The target is a bacterial DUF86 domain-containing protein; the sequence shown may be one domain of a longer chain.

Target sequence: MSPRNWKFRVEDILGAINAIEGYTRNMTPESFSADPRTLDAVLHNISVMGEAATCIPDEIAQQFPEIPWDKMRAIRNLVVHMYFGIRKDILWQTVRQDLPELIPHLKRMLQPV

The binder is a 92-residue minibinder, and the design from which the series begins is given next.

Starting design: DSEEFVAEVIRELLGDSDNIKEVLRKAIEILRKHDGDFEKALDEIMDAFREELKKANGKVSGIDLLYLQDAFMSADDLEEALEDIIEELEEE

Here is the predicted structure of the unmutated complex.
Amino acid sequence: MSPRNWKFRVEDILGAINAIEGYTRNMTPESFSADPRTLDAVLHNISVMGEAATCIPDEIAQQFPEIPWDKMRAIRNLVVHMYFGIRKDILWQTVRQDLPELIPHLKRMLQPV
Amino acid sequence: DSEEFVAEVIRELLGDSDNIKEVLRKAIEILRKHDGDFEKALDEIMDAFREELKKANGKVSGIDLLYLQDAFMSADDLEEALEDIIEELEEE
């Protein structure tokens, strides 16, 4: 994959995190858990960022170990588990606390060398 | 293959914990307690592992917990997978 292609994938990950932030910013853990439309939108964006993460070459990913690439790639399958009851409190923690911490590192990947 | 994935994830997240066997045994007890109700067992198991990860590492990320839940839900026989991990640890 050319360098321009993997930077587009980083932009896809950032876009997914920003979309999730926008969908959840005015919610509580309780209102989030009770809103299947928002849950579906969040899970979709987690799948988007996980799929984009699979497109990042390993030699690039190794330069940014602050990002849990293997775990992000693996969790793209969460959509398959939505019928088995994903823990919504864990999902809430992830989208409100853990995903935003990735943003500075993802933005650094887009900076010129 | 799915049981090997459970082992891989548990070793990755808890490999150096002094309490790894204890939490594995607790998870097996929870599975047996809720025989036929995997969703209820899984909820209690996830709470037990969240507490152990917090003790071992001070902080537990939601990404790690989703990764762990994915492994548990993907297992063909979670109880057997957990028993096999304990046996391997006792052989070390």

The site on the target is mostly helical. Its helices contribute K71, A74, I75, L78, H81, F84, D89, I90, L91, Q93, T94, D98, L99, E101 and L102, while P68, G85, I86 and R87 lie in loops. It therefore mixes greasy surface with charges of both signs.

The binder meets this surface mainly with its third and fourth helices. On helix 3, D47 forms a salt bridge with the target's R87, and R50 forms one with D89. On helix 4, I63, L65, L66 and Y67 supply most of the nonpolar contact, D64 pairs with K71, and D70 hydrogen-bonds to H81. Between the helices, the backbone of V60 hydrogen-bonds to Q93.

All structures and all changes in binding described here are computed, not measured. Each variant is compared with the incumbent, the best design up to that point.

## Variant 1: D47A/I63L

In comparison to the incumbent, the binder carrying D47A/I63L shows a predicted loss of affinity for the target, so the incumbent stays. On helix 3, D47 forms a salt bridge with the target's R87; A47 makes no steady contact, although the binder's D43 takes up a salt bridge with R87. At the start of helix 4, I63 rests against P68, K71 and D98, whereas L63 touches T94 and D98 and gains a backbone hydrogen bond to D98. The contacts do not settle which substitution is responsible.

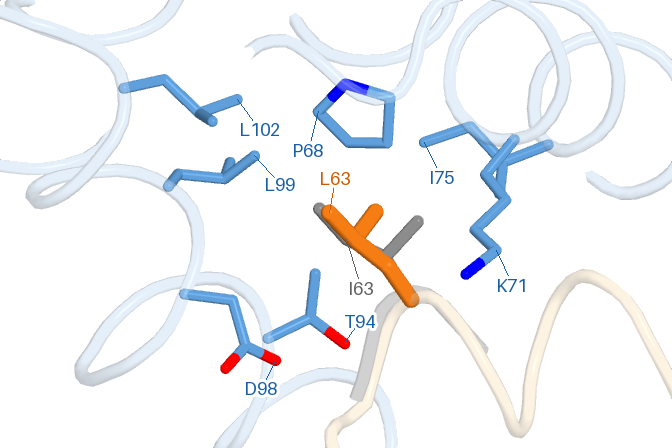
I63L on the binder, with the old side chain in gray, the new one in orange and target residues including P68, K71, T94 and D98 in blue. In every panel, a dashed line is a polar contact in that particular model; only those that persist from model to model count as bonds in the text.

## Variant 2: Q69F/M73S

Relative to the incumbent, Q69F/M73S is predicted to bind better, and it becomes the new incumbent. Both positions lie on helix 4. The side chain of Q69 hydrogen-bonds to the backbone of the target's R87; F69 gives that up and lies against L78, H81, G85 and I86. M73 touches H81, as does S73. On helix 3, the binder's F38 and E39 both gain contact with F84. A plausible reason is that a nonpolar aromatic ring suits L78 and I86 better than a polar amide, but the two substitutions arrive together and their shares cannot be separated.

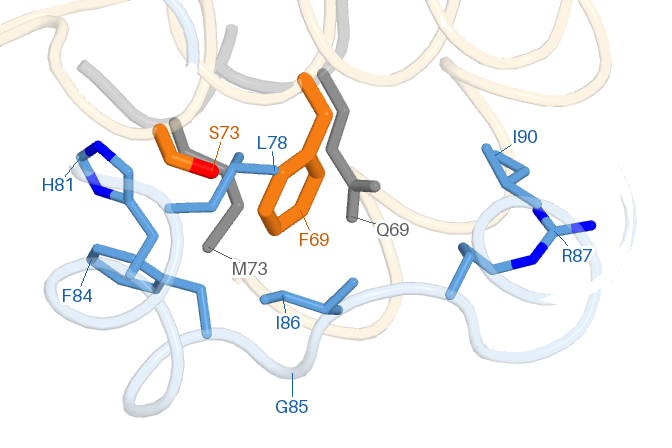
Q69F and M73S beside target residues L78, H81, G85 and I86.

## Variant 3: L65F/D70R

The outcome of L65F/D70R for predicted engagement of the target is a loss, and the incumbent is retained. Both substitutions fall on helix 4. L65 sits against the target's I90, and F65 reaches R87 as well. D70 hydrogen-bonds to H81; the side chain of R70 instead hydrogen-bonds to the backbone of A74 while still touching H81. Elsewhere, the binder's F38 leaves F84, S73 leaves H81, and the backbone of D43 loses its hydrogen bond to R87. These wider losses may outweigh the local gains, though neither substitution can be singled out.

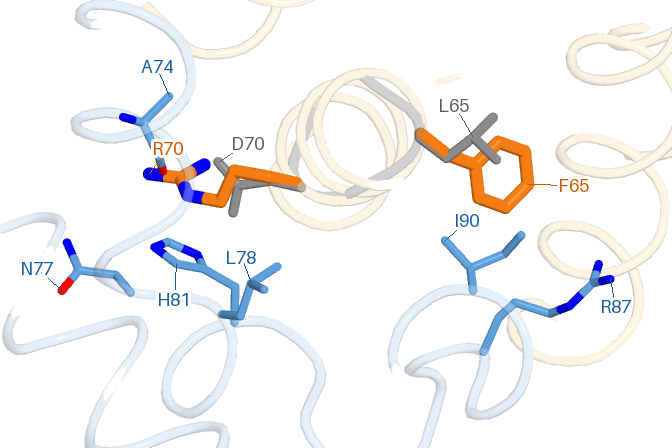
L65F and D70R near target residues A74, H81, R87 and I90.

## Variant 4: V60K/S73V

For the V60K/S73V variant, predicted binding to the target deteriorates, so the incumbent stands. V60 lies in the loop before helix 4, where its backbone hydrogen-bonds to the target's Q93; K60 keeps that bond. Further along the helix, S73 touches H81, and V73 touches both H81 and F84. The binder's F69 loses its contact with H81, while the backbone of I63 gains a hydrogen bond to D98. The contacts do not explain the loss: both changed positions keep their earlier partners.

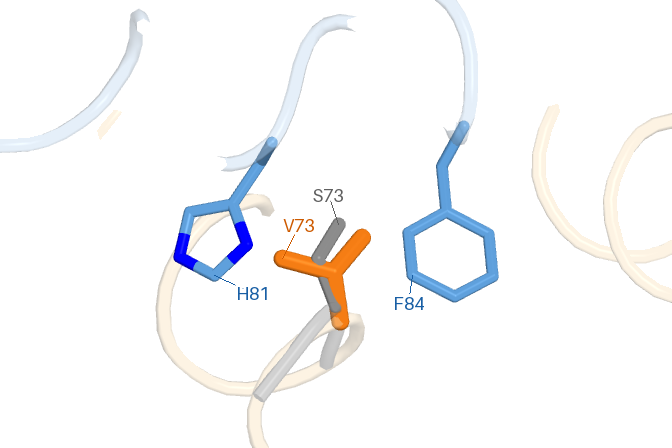
S73V beside target residues H81 and F84.

## Variant 5: R50E/I63Y

In silico, R50E/I63Y should lower affinity for the target by a large margin, and the incumbent is unchanged. R50, on helix 3, forms a salt bridge with the target's D89 although it also lies near the like-charged R87. E50 loses the salt bridge and has only marginal contact with R87. On helix 4, I63 touches P68, K71, D98 and L99; Y63 keeps these, adds T94 and L102, and hydrogen-bonds through its side chain to the backbone of D98. Placing a negative charge near D89 is a plausible cost, but the share due to Y63 remains unknown.

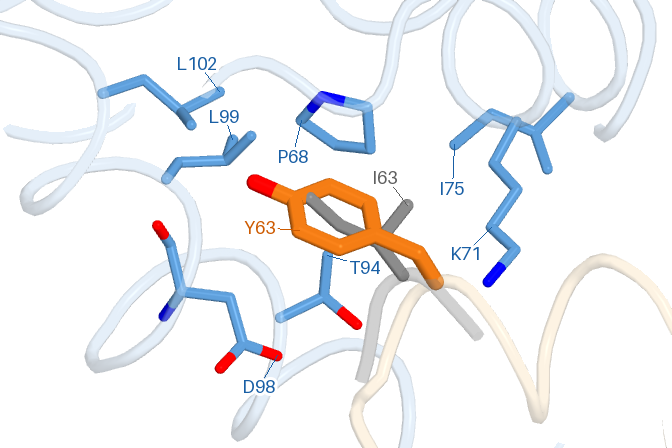
I63Y among target residues P68, K71, T94, D98, L99 and L102.

## Variant 6: L13D/E39R

The modeled complex suggests that L13D/E39R, versus the incumbent, loosens binding to the target; the incumbent stays. On helix 1, L13 lies at the margin of the target's K71, and D13 forms a salt bridge with it. On helix 3, E39 rests against F84; R39 keeps that contact and adds a side-chain hydrogen bond to the backbone of Y83. Both substitutions thus appear to gain polar contacts, and the predicted loss is not explained by them. An added salt bridge need not translate into tighter predicted binding.

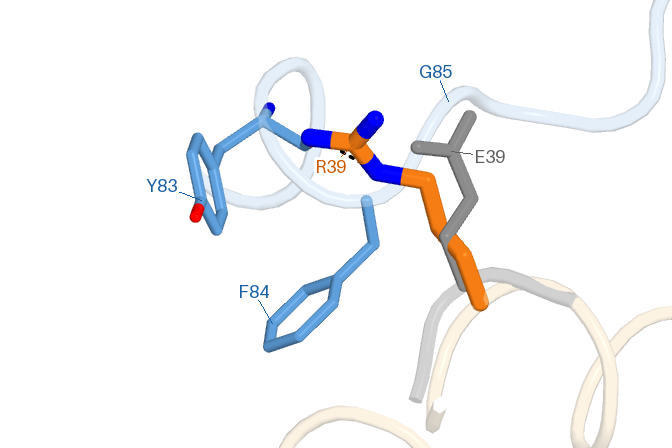
E39R near target residues Y83, F84 and G85.

## Variant 7: L65Y/Y67W

In comparison to the incumbent, the binder carrying L65Y/Y67W shows a large predicted loss of affinity for the target, and the incumbent is kept. On helix 4, L65 lies against the target's I90, and Y65 touches R87 too. Y67 covers K71 and A74, but W67 keeps only K71. Several neighbors shift: G62 loses its backbone hydrogen bond to T94, I63 leaves L99 and L66 leaves I75, while R50 gains I90 and S73 a hydrogen bond to H81. The larger indole of tryptophan may fit poorly here, but Y65 could equally contribute.

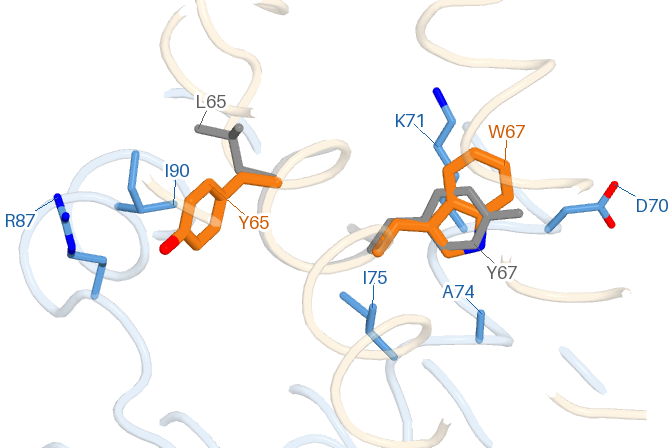
L65Y and Y67W near target residues K71, A74, R87 and I90.

## Variant 8: L42Q/D64G

Relative to the incumbent, L42Q/D64G is predicted to bind much worse, so nothing is carried forward. On helix 3, L42 lies at the edge of the target's F84; the side chain of Q42 hydrogen-bonds to the backbone of F84. On helix 4, D64 touches K71 and forms a salt bridge with it, whereas G64 is left with almost no contact. The binder's E12 forms a new salt bridge with K71, and F38 leaves F84. Glycine has no side chain to offer K71, which may contribute to the loss, though Q42 is not excluded as a cause.

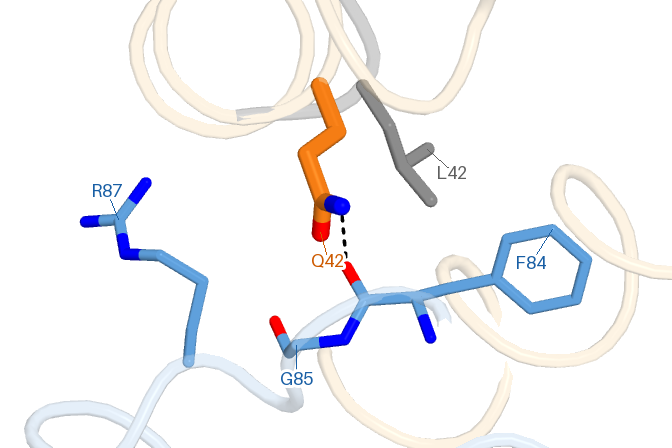
L42Q near target residues F84, G85 and R87.

## Variant 9: D64E/S73M

The outcome of D64E/S73M for predicted engagement of the target is no clear change, and the incumbent stays. On helix 4, D64 touches the target's K71 and forms a salt bridge with it; E64 keeps the contact without the salt bridge, while the binder's E12 acquires one with K71. S73 touches H81, and M73 touches H81 and F84. Glutamate carries the same charge as aspartate, which may be why the substitution at 64 is tolerated here. With two substitutions present, small opposing effects could also cancel.

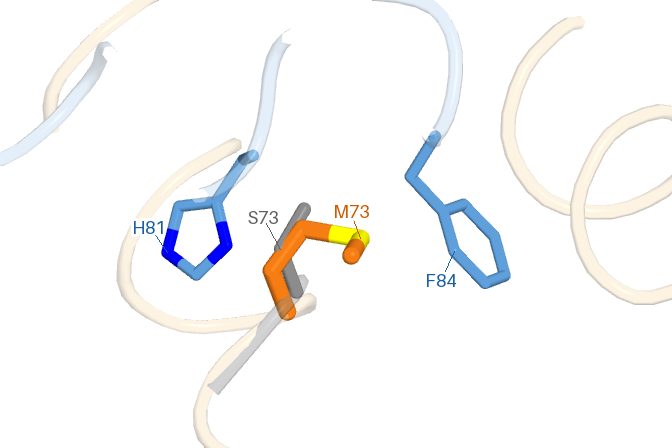
S73M beside target residues H81 and F84.

## Variant 10: E39D/G62H

For the E39D/G62H variant, predicted binding to the target deteriorates sharply, and the incumbent remains. On helix 3, E39 rests against the target's F84, while the shorter D39 makes no steady contact. At the start of helix 4, the backbone of G62 hydrogen-bonds to T94 and D98. H62 keeps both bonds, touches Q93, T94 and D98, and adds a side-chain hydrogen bond to D98. Yet V60 loses its backbone bond to Q93, I63 leaves L99 and F69 leaves H81. Histidine is far bulkier than glycine, so crowding is a plausible cause, but E39D may also matter.

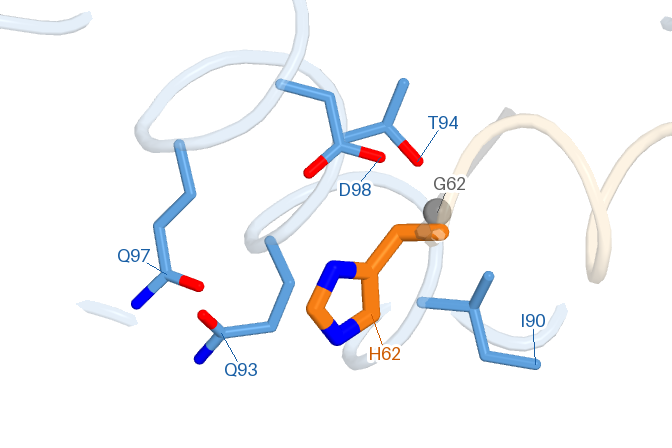
G62H near target residues Q93, T94 and D98.

## Variant 11: D43S/D70V

In silico, D43S/D70V should raise affinity for the target, and this variant becomes the new incumbent. On helix 3, D43 bonds to the target's R87 through its backbone and through a salt bridge; S43 keeps the backbone bond and replaces the salt bridge with a hydrogen bond. On helix 4, D70 hydrogen-bonds to H81, while V70 touches H81 and I75. The binder's E39 also reaches G85, M46 reaches I90, and S73 hydrogen-bonds to H81. Valine's nonpolar side chain plausibly suits I75 better than a charged one, though D43S may share the credit.

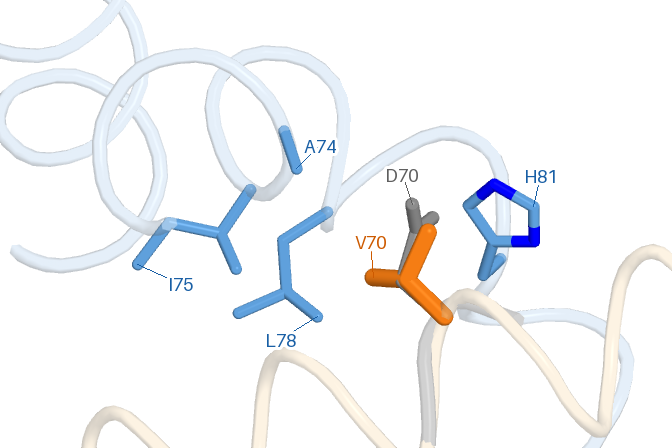
D70V near target residues A74, I75, L78 and H81.

## Variant 12: F38L/N57H

The modeled complex suggests that F38L/N57H, versus the incumbent, does not appreciably change binding to the target, so the incumbent stays. F38 and L38 both rest against the target's F84 from helix 3, and the binder's neighboring L42 gains contact with it too. At the far end of the same helix, neither N57 nor H57 makes steady contact with the target. Leucine keeps the nonpolar character of phenylalanine, which probably helps it stand in beside F84.

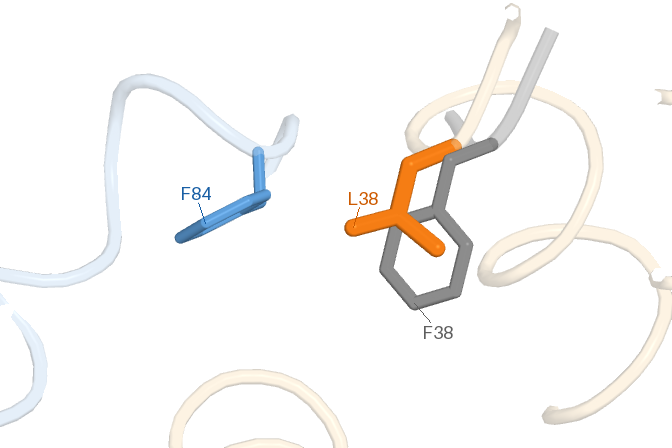
F38L beside target residue F84.

## Variant 13: L66M/S73D

In comparison to the incumbent, the binder carrying L66M/S73D shows a large predicted loss of affinity for the target, and the incumbent is retained. On helix 4, L66 touches the target's I75, L78, I90 and T94; M66 keeps all but I90. S73 hydrogen-bonds to H81 and touches H81 and F84, whereas D73 has no steady contact. The binder's F38 and E39 also leave F84, and F69 leaves L78. A negative charge probably suits the nonpolar ring of F84 poorly, but L66M may account for part of the loss.

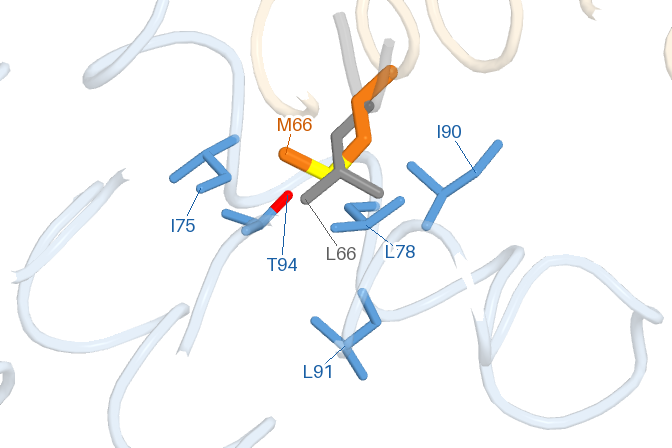
L66M among target residues I75, L78, I90 and T94.

## Variant 14: D1S/D84K

Relative to the incumbent, D1S/D84K is predicted to bind about the same, and the incumbent stays. D1 lies in the loop at the start of the chain and D84 on helix 5. Neither the old nor the new side chain at either position makes steady contact with the target. The absence of a clear change is consistent with both sites lying outside the interface, even though D84K reverses a charge.

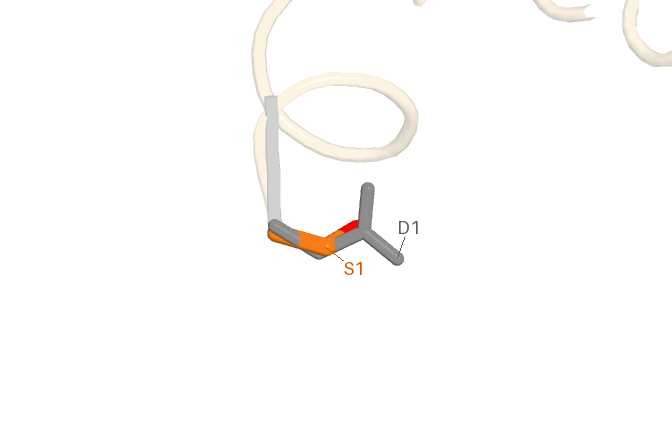
D1S on the binder, with no target residue close enough to be drawn.

## Variant 15: D47Q/S61Y

The outcome of D47Q/S61Y for predicted engagement of the target is a large loss, so the incumbent is unchanged. In the incumbent, D47 on helix 3 forms a salt bridge with the target's R87, and S61, in the loop before helix 4, lies at the margin of Q93 and D98. With Q47 and Y61, the prediction no longer places the binder reliably, so no new contacts can be read. Glutamine removes a charge and tyrosine is much larger than serine, but the model cannot show which matters.

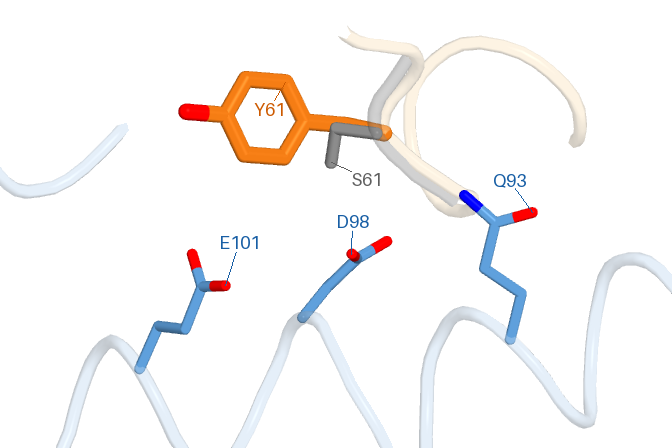
S61Y near target residues Q93, D98 and E101.

## Variant 16: V60A/I63M

For the V60A/I63M variant, predicted binding to the target persists roughly unchanged, and the incumbent stays. The backbone of residue 60 hydrogen-bonds to the target's Q93 with either valine or alanine. On helix 4, I63 touches P68, K71, D98 and L99; M63 keeps K71 and D98, adds I75, and gains a backbone hydrogen bond to D98. Methionine is nonpolar like isoleucine, which may explain why the exchange is tolerated.

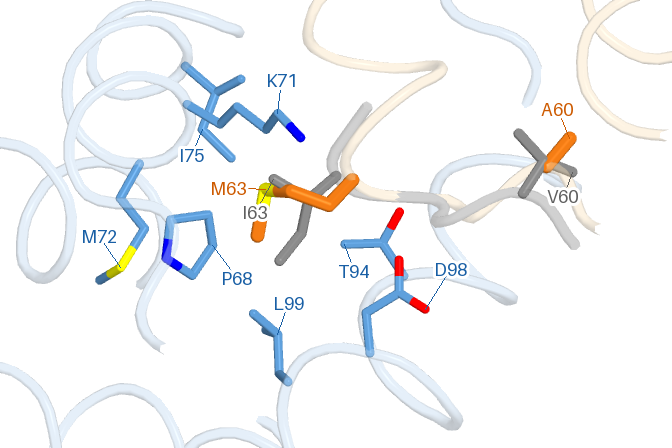
V60A and I63M near target residues P68, K71, I75, D98 and L99.

## Variant 17: S43A/I63E

In silico, S43A/I63E should greatly lower affinity for the target, and the incumbent remains. On helix 3, S43 bonds to the target's R87 through both backbone and side chain; A43 keeps only the backbone bond. On helix 4, I63 touches P68, K71, D98 and L99, but E63 retains D98 alone. The binder's M46 also leaves I90. Glutamate and D98 are both negative, so repulsion is a plausible contributor, alongside whatever S43A costs.

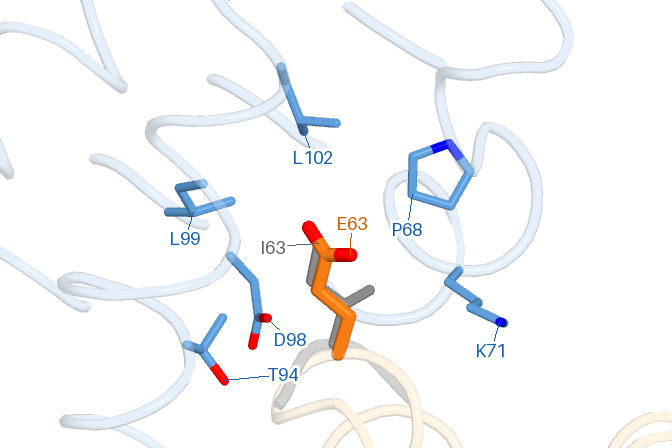
I63E near target residues P68, K71, D98 and L99.

## Variant 18: F38R/V60L

The modeled complex suggests that F38R/V60L, versus the incumbent, loosens binding to the target, so the incumbent stays. F38 and R38 both touch the target's F84 from helix 3, and the binder's L42 gains contact with it. In the loop, L60 keeps the backbone hydrogen bond to Q93 that V60 makes. A charged arginine may suit F84 less well than a nonpolar side chain, but the contacts themselves show no loss, and V60L could contribute.

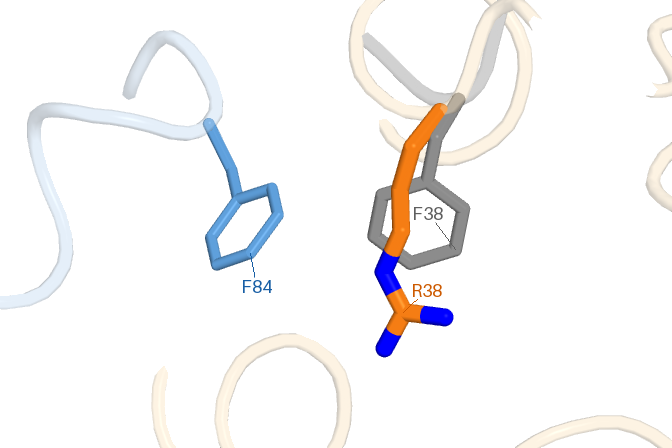
F38R beside target residue F84.

## Variant 19: D47M/S73T

In comparison to the incumbent, the binder carrying D47M/S73T shows no clear change in predicted affinity for the target, and the incumbent is kept. On helix 3, D47 forms a salt bridge with the target's R87, while M47 only rests against it. S43 gives up its backbone bond to R87 but still touches that residue. On helix 4, S73 and T73 both hydrogen-bond to H81 and touch H81 and F84. Threonine keeps serine's hydroxyl group, which probably preserves this contact.

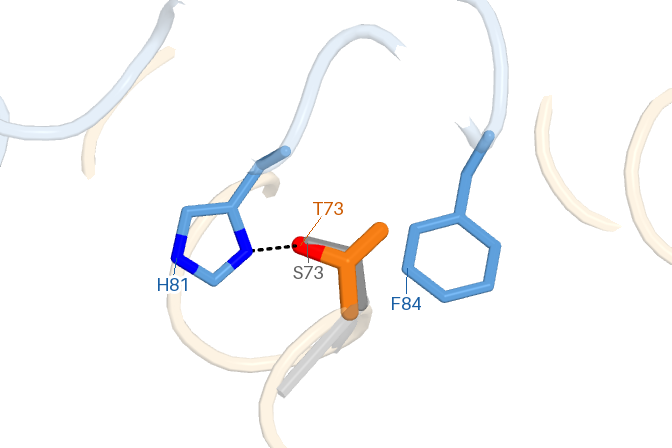
S73T beside target residues H81 and F84.

## The final design

The best design of the series is the variant 11 binder, which carries Q69F, M73S, D43S and D70V relative to the start and is predicted to bind better than it.

Final design: DSEEFVAEVIRELLGDSDNIKEVLRKAIEILRKHDGDFEKALSEIMDAFREELKKANGKVSGIDLLYLFVAFSSADDLEEALEDIIEELEEE

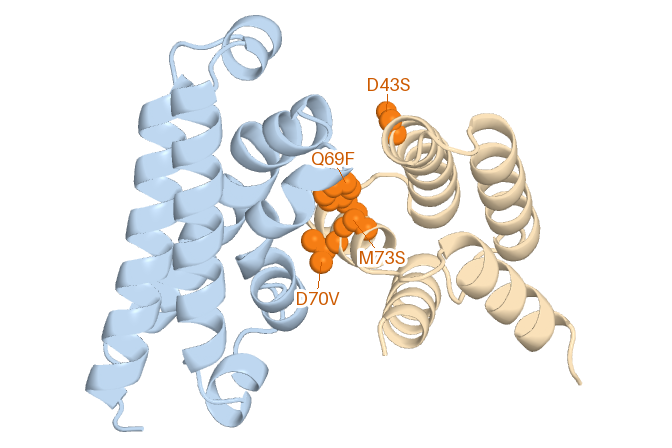
The whole final complex, with the target in pale blue, the binder in pale orange and the side chains that differ from the start as orange spheres.

## What this target wants from a binder

The predictions favor a largely nonpolar helix 4 laid across the target's helical surface. Position 69 favors an aromatic side chain against L78 and I86, and position 70 a small nonpolar one near I75, although each predicted gain comes with a partner substitution. L65, L66 and Y67 are best left alone: every variant that alters them is predicted to lose affinity, always in company. At 63, isoleucine or methionine serves; leucine, tyrosine and glutamate all appear in weaker variants.

Around this core, polar groups need matching. R50 is probably best kept positive opposite D89, and position 64 negative near K71. Serine at 43 can hydrogen-bond to R87. The salt bridge from D47 may be dispensable, since D47M is tolerated, but alanine and glutamine there appear in weaker variants. Serine, threonine or methionine is acceptable at 73; valine appears in one weaker variant, and aspartate is best avoided. Position 38 favors a nonpolar side chain against F84, and E39 is best kept.

In the turn before helix 4, the predictions caution against bulk at 61 and 62. At 60 the backbone makes the contact, and alanine is tolerated while lysine and leucine appear in weaker variants. Because the substitutions come in pairs, each of these preferences is a lead to test singly, not a settled rule.